A tyrosine in the last helix of the target, a PemK/MazF family toxin from a Microbacterium type II toxin-antitoxin system, marked the spot where the first two helices of a 79-residue minibinder met its surface. Structures and outcomes alike were computed rather than measured, so every statement about binding here rests on an assessment of a predicted interface.

Target sequence: MTVPIRLGGLYWVPDSAVSLPPRTLKERTLHPKRPFLVISNDEVNTAEEWPIVLGFPLTTSHDFATSFCVKLERGVCPLPEECWVQVPLLQPLAKTKLVEYVGPLAANFVEEVKLKLVTYTDNLS

Starting binder sequence: MRERLRRFAEIFFEGNREFRRLYVEELREFLSFVGRRWEEFKRGGRRSPEEIERELEELLERHRELSEDIAEKALEMAQ

Folding the sequences together gives this model.
């Protein structure tokens, strides 16, 4: 079973596979799976025997949506509800955790995510 | 309660300058690890995919512990 991995692709991952606010935070919503946006380049994504992608988890919780998140309204991507790309949570993830392809995120939103990442990491000294 | 969660998220992820600096340094460690292992991989490095995944898991666990400390402080500040 093969999951094609591409920059800008959205994937379901086990919730336990991504780094989120600590699991002991009692207000955290428990889900069996979570969407994840891959942002690593396709040389990395398609390399046989290379086990890591870079990307961002998405949340459906408005309470965890901050000014550095990118909102995806219902209908923007093939997800059942509105969600936010959590740009501050950029993280590496094992390719084996990408269990199901959801679909591509439109290029304009991918570019917005990249700009938020630059802004988030800029001007820190 | 919902307002407290939003304040927590802002402190934890966007925070005052010191928290944001620490969180960005954690991100730099992730990217440095991945970048070094990728360059070794491209040059025919000896680490297996399973070994690289194990190293990633160890790195993520170490940073999870730091993130828990930061989150506790952010929750106190969100009171």

That tyrosine, Tyr120, adjoined a largely nonpolar stretch of the target running from Pro88 to Ala94. Binder helix 1 lay along target Asp63 to Phe68, helix 2 ran from Tyr120 to Trp50, and helix 3 returned from Trp50 to the target loop containing Pro21 and Pro22. Each mutant was made from the running best, initially this starting design, and compared with it.

## Mutant 1: Phe13→Tyr/Glu53→Ile

Phe13→Tyr/Glu53→Ile was predicted to be harmless, but offered no gain and was not kept. In helix 1, the tyrosine retained target Pro88 and Leu89, exchanged Pro21 for Phe64 and Thr66, and lost a backbone hydrogen bond to Tyr120. In helix 3, the isoleucine stayed against target Ala94 and traded a hydrogen bond to Thr96 for contact with Pro51. Gains and losses may have balanced.

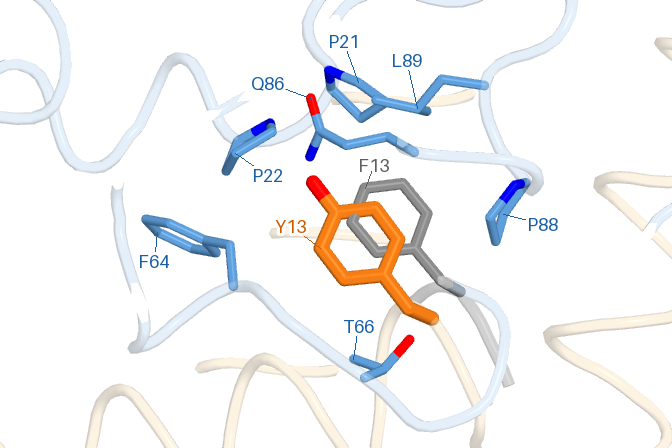
Phe13→Tyr, with the old side chain in gray, the new one in orange and target residues, including Pro21, Phe64, Thr66, Pro88 and Leu89, in blue. In every panel, a dashed line is a polar contact in that particular model; the text follows the consensus of the predictions, so the two can differ.

## Mutant 2: Arg37→Gln

Arg37→Gln, in helix 2, gave a poorer predicted binder and was discarded. Both side chains rested against target Trp50, but arginine can offer an indole ring a long, positively charged partner, which glutamine may have failed to replace. Binder Phe30, Pro49 and Leu56 also lost contacts, although Val24 and Leu31 gained some.

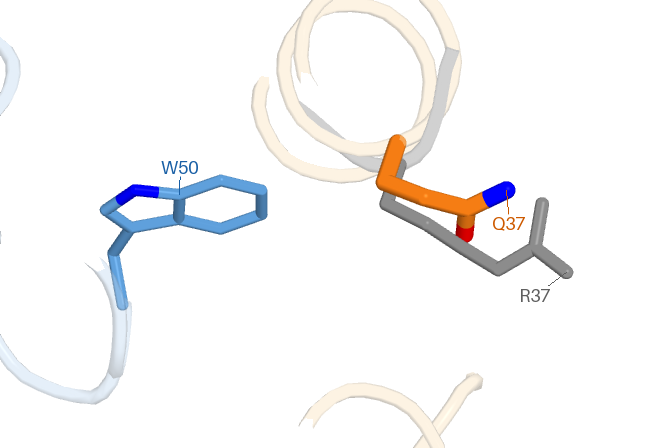
Arg37→Gln beside target Trp50.

## Mutant 3: Leu5→Tyr/Glu14→Met

The helix 1 pair Leu5→Tyr/Glu14→Met left predicted binding about the same and was not adopted. Position 5 moved from target Asp63 and Phe64 to Leu25. Methionine preserved the glutamate's packing against target Thr66 and Phe68, but lost its hydrogen bonds to the Thr66 to Phe68 segment. Those bonds may have been worth little once the cost of removing water from a carboxylate was paid, or the tyrosine may have compensated.

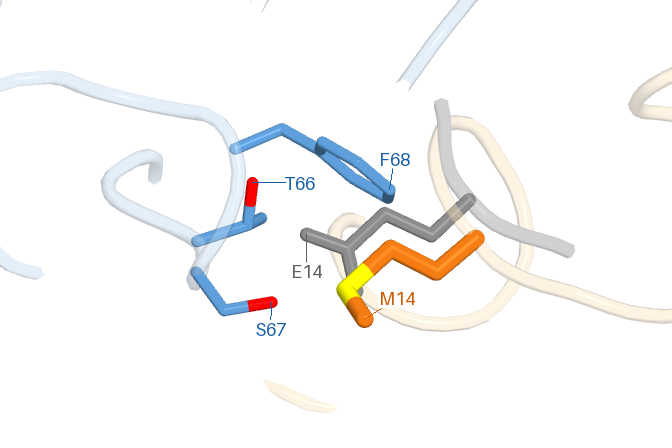
Glu14→Met with target Thr66, Ser67 and Phe68.

## Mutant 4: Tyr23→Ile

Tyr23→Ile, in helix 2, was predicted to stabilize the complex and became the running best. The tyrosine had touched target Pro88 and Tyr120 and formed a hydrogen bond to the Pro88 backbone, whereas isoleucine touched only Tyr120. However, neighbouring binder Val24 now reached target Tyr120 and Thr121. The smaller side chain plausibly let helix 2 settle against the target helix, outweighing the lost bond and scattered losses elsewhere.

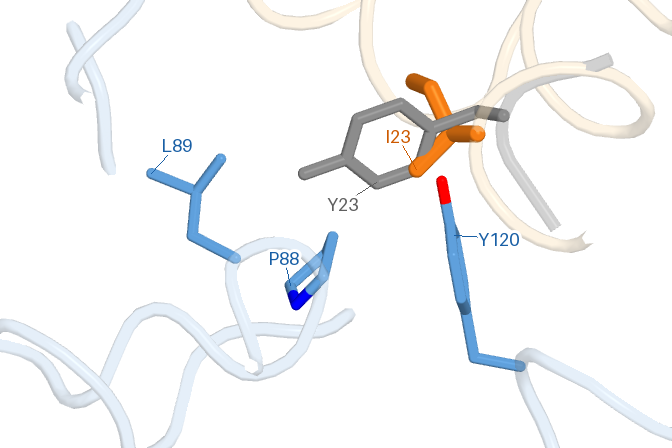
Tyr23→Ile with target Pro88, Leu89 and Tyr120.

## Mutant 5: Arg6→Tyr/Phe8→Leu

Together, Arg6→Tyr/Phe8→Leu in helix 1 were predicted to diminish binding and were dropped. Position 6 only grazed the target near Asp63 in either form. Phe8 had lain against target Pro22 and Phe64, while leucine found no lasting partner. Loss of the ring's reach was a likely cause, though neither mutation was tried alone.

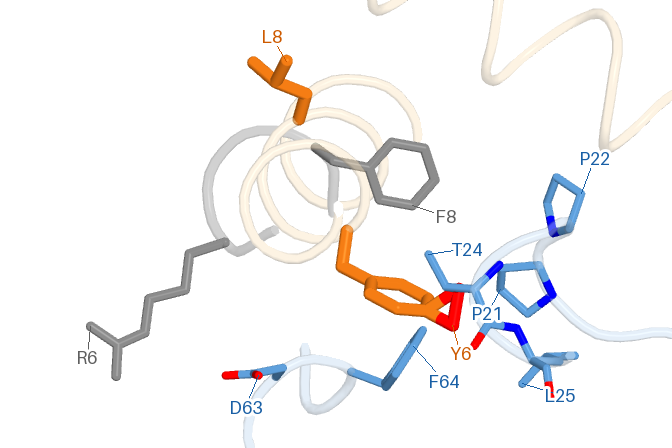
Arg6→Tyr/Phe8→Leu, with the old binder superimposed on the new pose, near target Pro22, Leu25, Asp63 and Phe64.

## Mutant 6: Ser67→Leu

With Ser67→Leu in helix 3, the design was a better predicted binder, and the mutation was carried forward alongside Ile23. Serine had met only target Pro21, but leucine covered Leu20 as well, suggesting that this nonpolar part of the loop rewarded an aliphatic partner. Farther away, binder Phe33 gained target Ile52 and binder Leu56 gained Leu93 and Ala94, while a few other contacts lapsed.

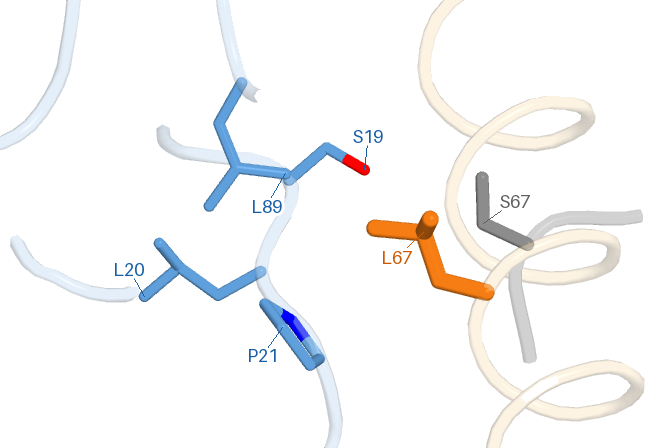
Ser67→Leu with target Ser19, Leu20, Pro21 and Leu89.

## Mutant 7: Ala71→Ser

Ala71→Ser was predicted to be neutral, so the running best stood. Either small side chain on helix 3 sat against target Pro22, and the hydroxyl found no new target partner. The salt bridge from binder Arg2 to target Asp63 disappeared without evident cost.

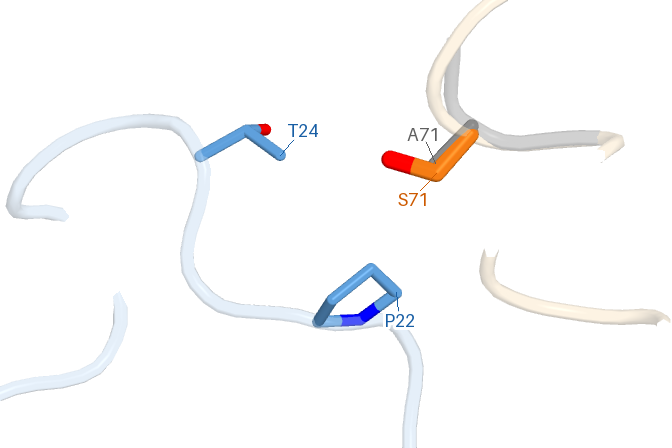
Ala71→Ser near target Pro22 and Thr24.

## Mutant 8: Leu75→Val

Near the end of helix 3, Leu75→Val made little difference to predicted binding and was not retained. Leucine had reached target Thr24 and Leu25, whereas the shorter valine made no consistent contact, and the binder's Arg2 salt bridge was again lost. This edge of the interface apparently contributed little.

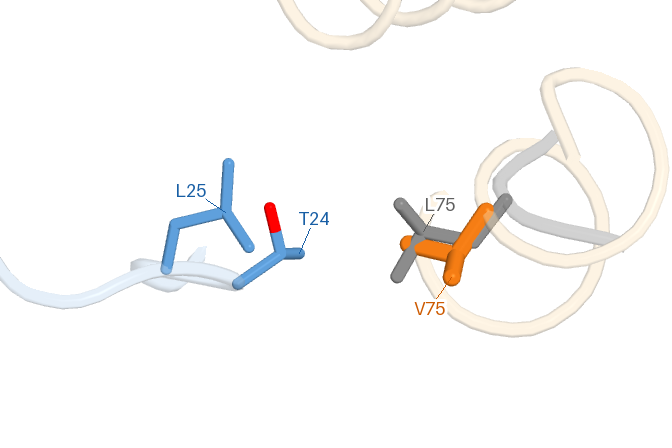
Leu75→Val near target Thr24 and Leu25.

## Mutant 9: Phe41→Arg

Phe41→Arg, in helix 2, was predicted to be harmless but did not displace the running best. Phenylalanine had leaned on target Glu49 and Trp50. Arginine kept Trp50 and added a hydrogen bond to the Glu48 backbone. A cation beside an indole in an acidic loop was probably a fair substitute for aromatic packing.

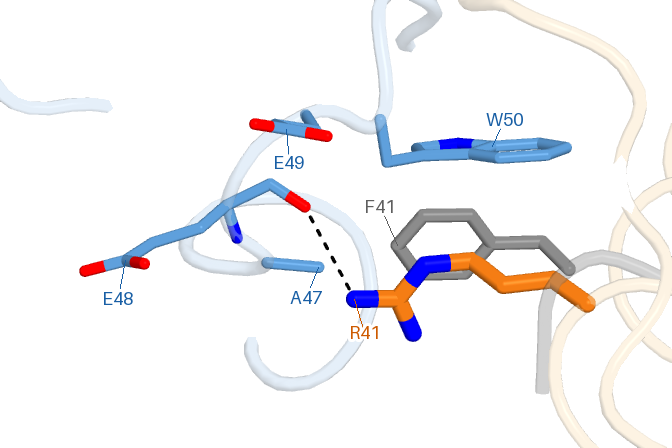
Phe41→Arg with target Ala47, Glu48, Glu49 and Trp50.

## Mutant 10: Leu67→Phe

Leu67→Phe was predicted to destabilize the complex, and leucine stayed. The ring kept target Leu20 and Pro21 and even added Leu89, but binder Val24, Phe33 and Leu56 lost contacts as Phe8 and Leu60 gained others. The bulkier, more rigid side chain may have shifted the binder into a less favorable overall fit.

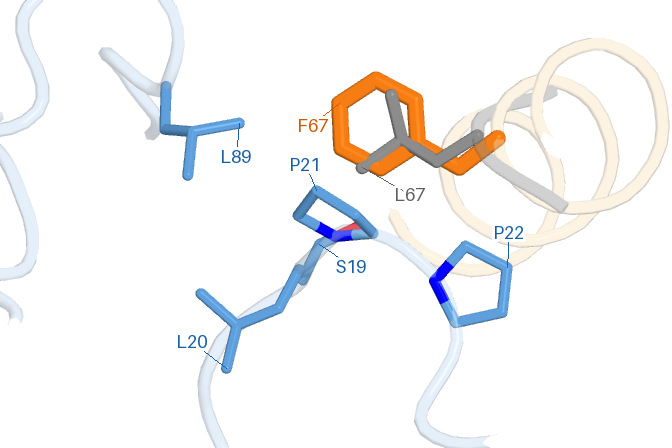
Leu67→Phe with target Leu20, Pro21 and Leu89.

## Mutant 11: Arg17→Ala

Predicted binding was essentially unchanged by Arg17→Ala, which was not kept. At the start of helix 2, arginine had touched the target's terminal Ser125 and hydrogen-bonded to its backbone, while alanine had no persistent contact. Chain ends are often mobile, which could explain why this interaction was dispensable.

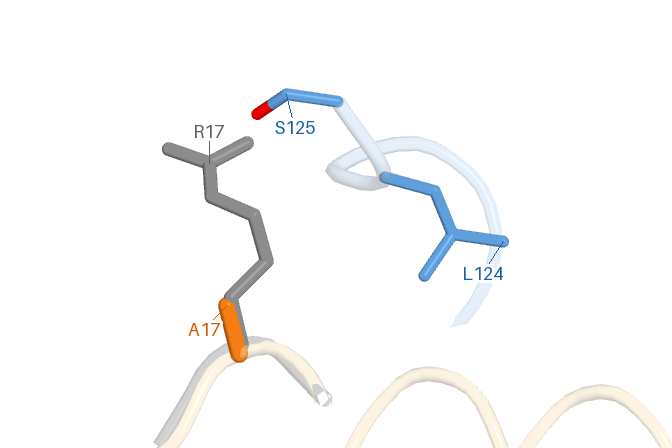
Arg17→Ala near target Leu124 and Ser125.

## Mutant 12: Phe12→Tyr

Phe12→Tyr, in helix 1, was predicted to be harmful and was rejected. Both rings lay against target Pro21, so the local contacts did not explain the result. Binder Arg17 and Arg64 lost hydrogen bonds to the target backbone at Ser125 and Ser16, but mutant 7 had lost those too without penalty. The added hydroxyl may have been poorly accommodated in nonpolar surroundings.

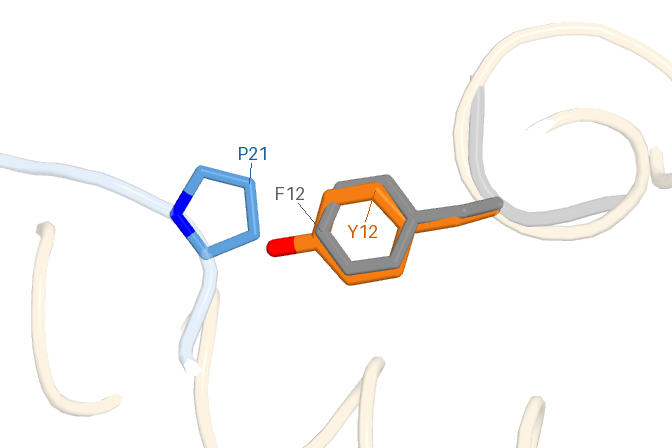
Phe12→Tyr beside target Pro21.

## Mutant 13: Phe12→Leu/Leu27→Ile

Phe12→Leu/Leu27→Ile was predicted to boost binding, and both mutations joined the running best. Leu12 maintained the contact with target Pro21. In helix 2, Ile27 kept target Pro88, Leu90 and Tyr120 and added Thr121, while binder Leu67 now reached target Leu89. Closer matching of nonpolar shapes was a reasonable explanation, although the gain could not be assigned to either mutation alone.

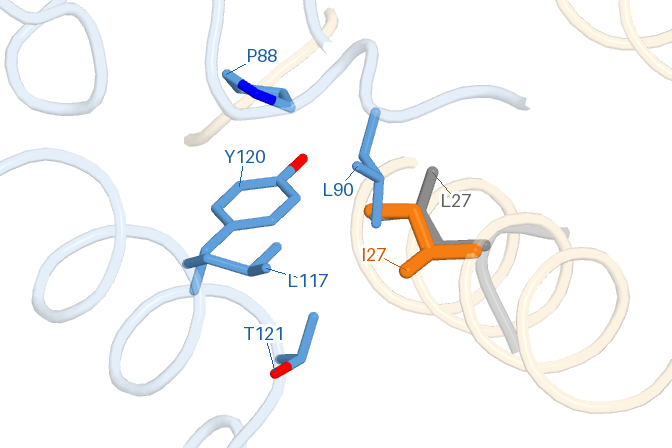
Leu27→Ile among target Pro88, Leu90, Leu117, Tyr120 and Thr121.

## Mutant 14: Phe30→Trp/Pro49→Ser

Phe30→Trp/Pro49→Ser produced a far poorer predicted binder and was discarded. In helix 2, tryptophan added target Leu90 to the existing Gln91 and Pro92 contacts, while position 49 moved from target Glu49 to Pro51. Binder Phe33, Val34 and Leu56 lost target Ile52, Leu54 and Leu93, respectively. The larger ring may have wedged the binder away from these strands, or removing proline may have altered the start of helix 3. The two effects were not separated.

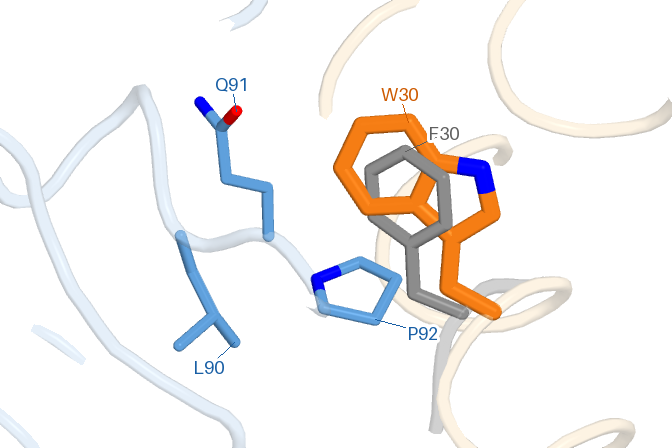
Phe30→Trp with target Leu90, Gln91 and Pro92.

## Mutant 15: Arg28→Phe/Glu72→Arg

Arg28→Phe/Glu72→Arg was predicted to be neither helpful nor harmful and was set aside. In helix 2, a hydrogen bond to the backbone of target Thr121 gave way to ring packing against the same residue, seemingly an even exchange. Position 72, in helix 3, had no regular target partner with either charge.

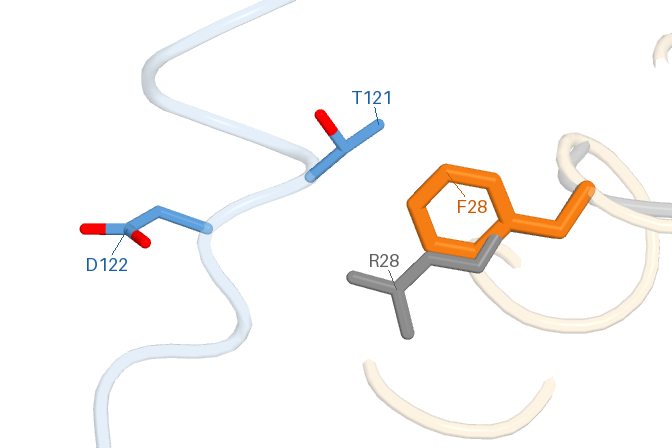
Arg28→Phe near target Thr121 and Asp122.

## Mutant 16: Leu5→Asn/Leu60→Lys

Leu5→Asn/Leu60→Lys yielded a comparable predicted binder, leaving the running best in place. Asn5 gave up target Leu25 but formed a hydrogen bond to Asp63. In helix 3, Lys60 replaced packing against target Pro92 with hydrogen bonds to Gln91 and the backbones of Ala17 and Pro92. These bonds may only have offset the lost nonpolar contacts, which included some made by binder Phe33 and Leu56.

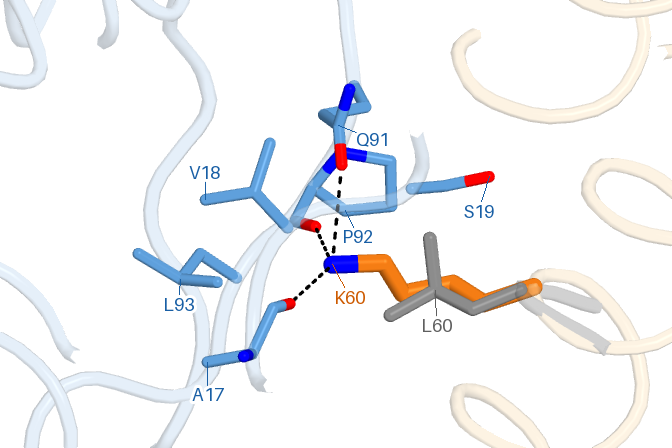
Leu60→Lys with target Ala17, Gln91 and Pro92.

## Mutant 17: Leu67→His

Leu67→His was predicted to diminish binding and was not kept. Histidine touched and hydrogen-bonded to target Ser19, abandoning Leu20, Pro21 and Leu89, while binder His63 lost its own bond to Ser19. The mutation thus appeared to sacrifice a hydrophobic cluster merely to move a hydrogen bond from one binder residue to another.

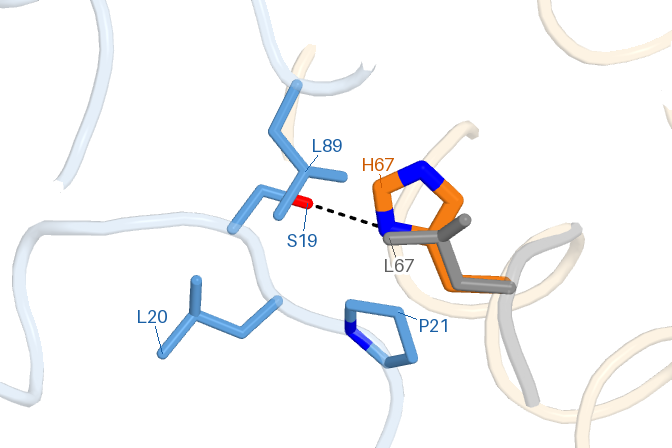
Leu67→His with target Ser19, Leu20, Pro21 and Leu89.

## The resulting design and the target's preferences

The overall best was mutant 13, which carried Phe12→Leu/Tyr23→Ile/Leu27→Ile/Ser67→Leu. It was a far better predicted binder than the starting design, and its interface was modelled with confidence.

Final binder sequence: MRERLRRFAEILFEGNREFRRLIVEEIREFLSFVGRRWEEFKRGGRRSPEEIERELEELLERHRELLEDIAEKALEMAQ

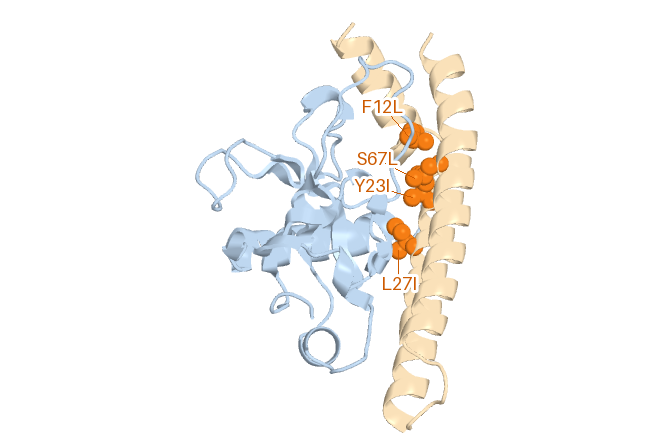
The final complex, with the target in pale blue, the binder in pale orange and the side chains that differ from the start as orange spheres.

The predictions favored medium-sized aliphatic side chains at two nonpolar patches. Binder Ile23, Val24 and Ile27 gathered around target Tyr120, while binder Leu12 and Leu67 met target Pro21, with Leu67 extending to Leu20 and Leu89. The evidence was clearest at position 23, where isoleucine surpassed tyrosine, and at position 67, where leucine surpassed serine, phenylalanine and histidine. Leu12 and Ile27 were supported only as a pair.

Elsewhere, the predictions favored keeping binder Arg37 against target Trp50 and, less certainly, Phe8 against target Phe64, Phe30 against target Pro92, and Pro49 at the start of helix 3. Binder Arg20, Trp38, Ile52 and Leu56 also made broad contacts but were never varied. Positions 17, 41, 71 and 75 each tolerated the substitution tried.

The changes to avoid were a polar group or extra bulk facing target Pro21 from positions 12 and 67, glutamine at position 37, and tryptophan at 30 combined with serine at 49. No mutant whose new side chain added a hydrogen bond improved predicted binding, so the predictions pointed to well-fitted nonpolar packing as the first priority against this target.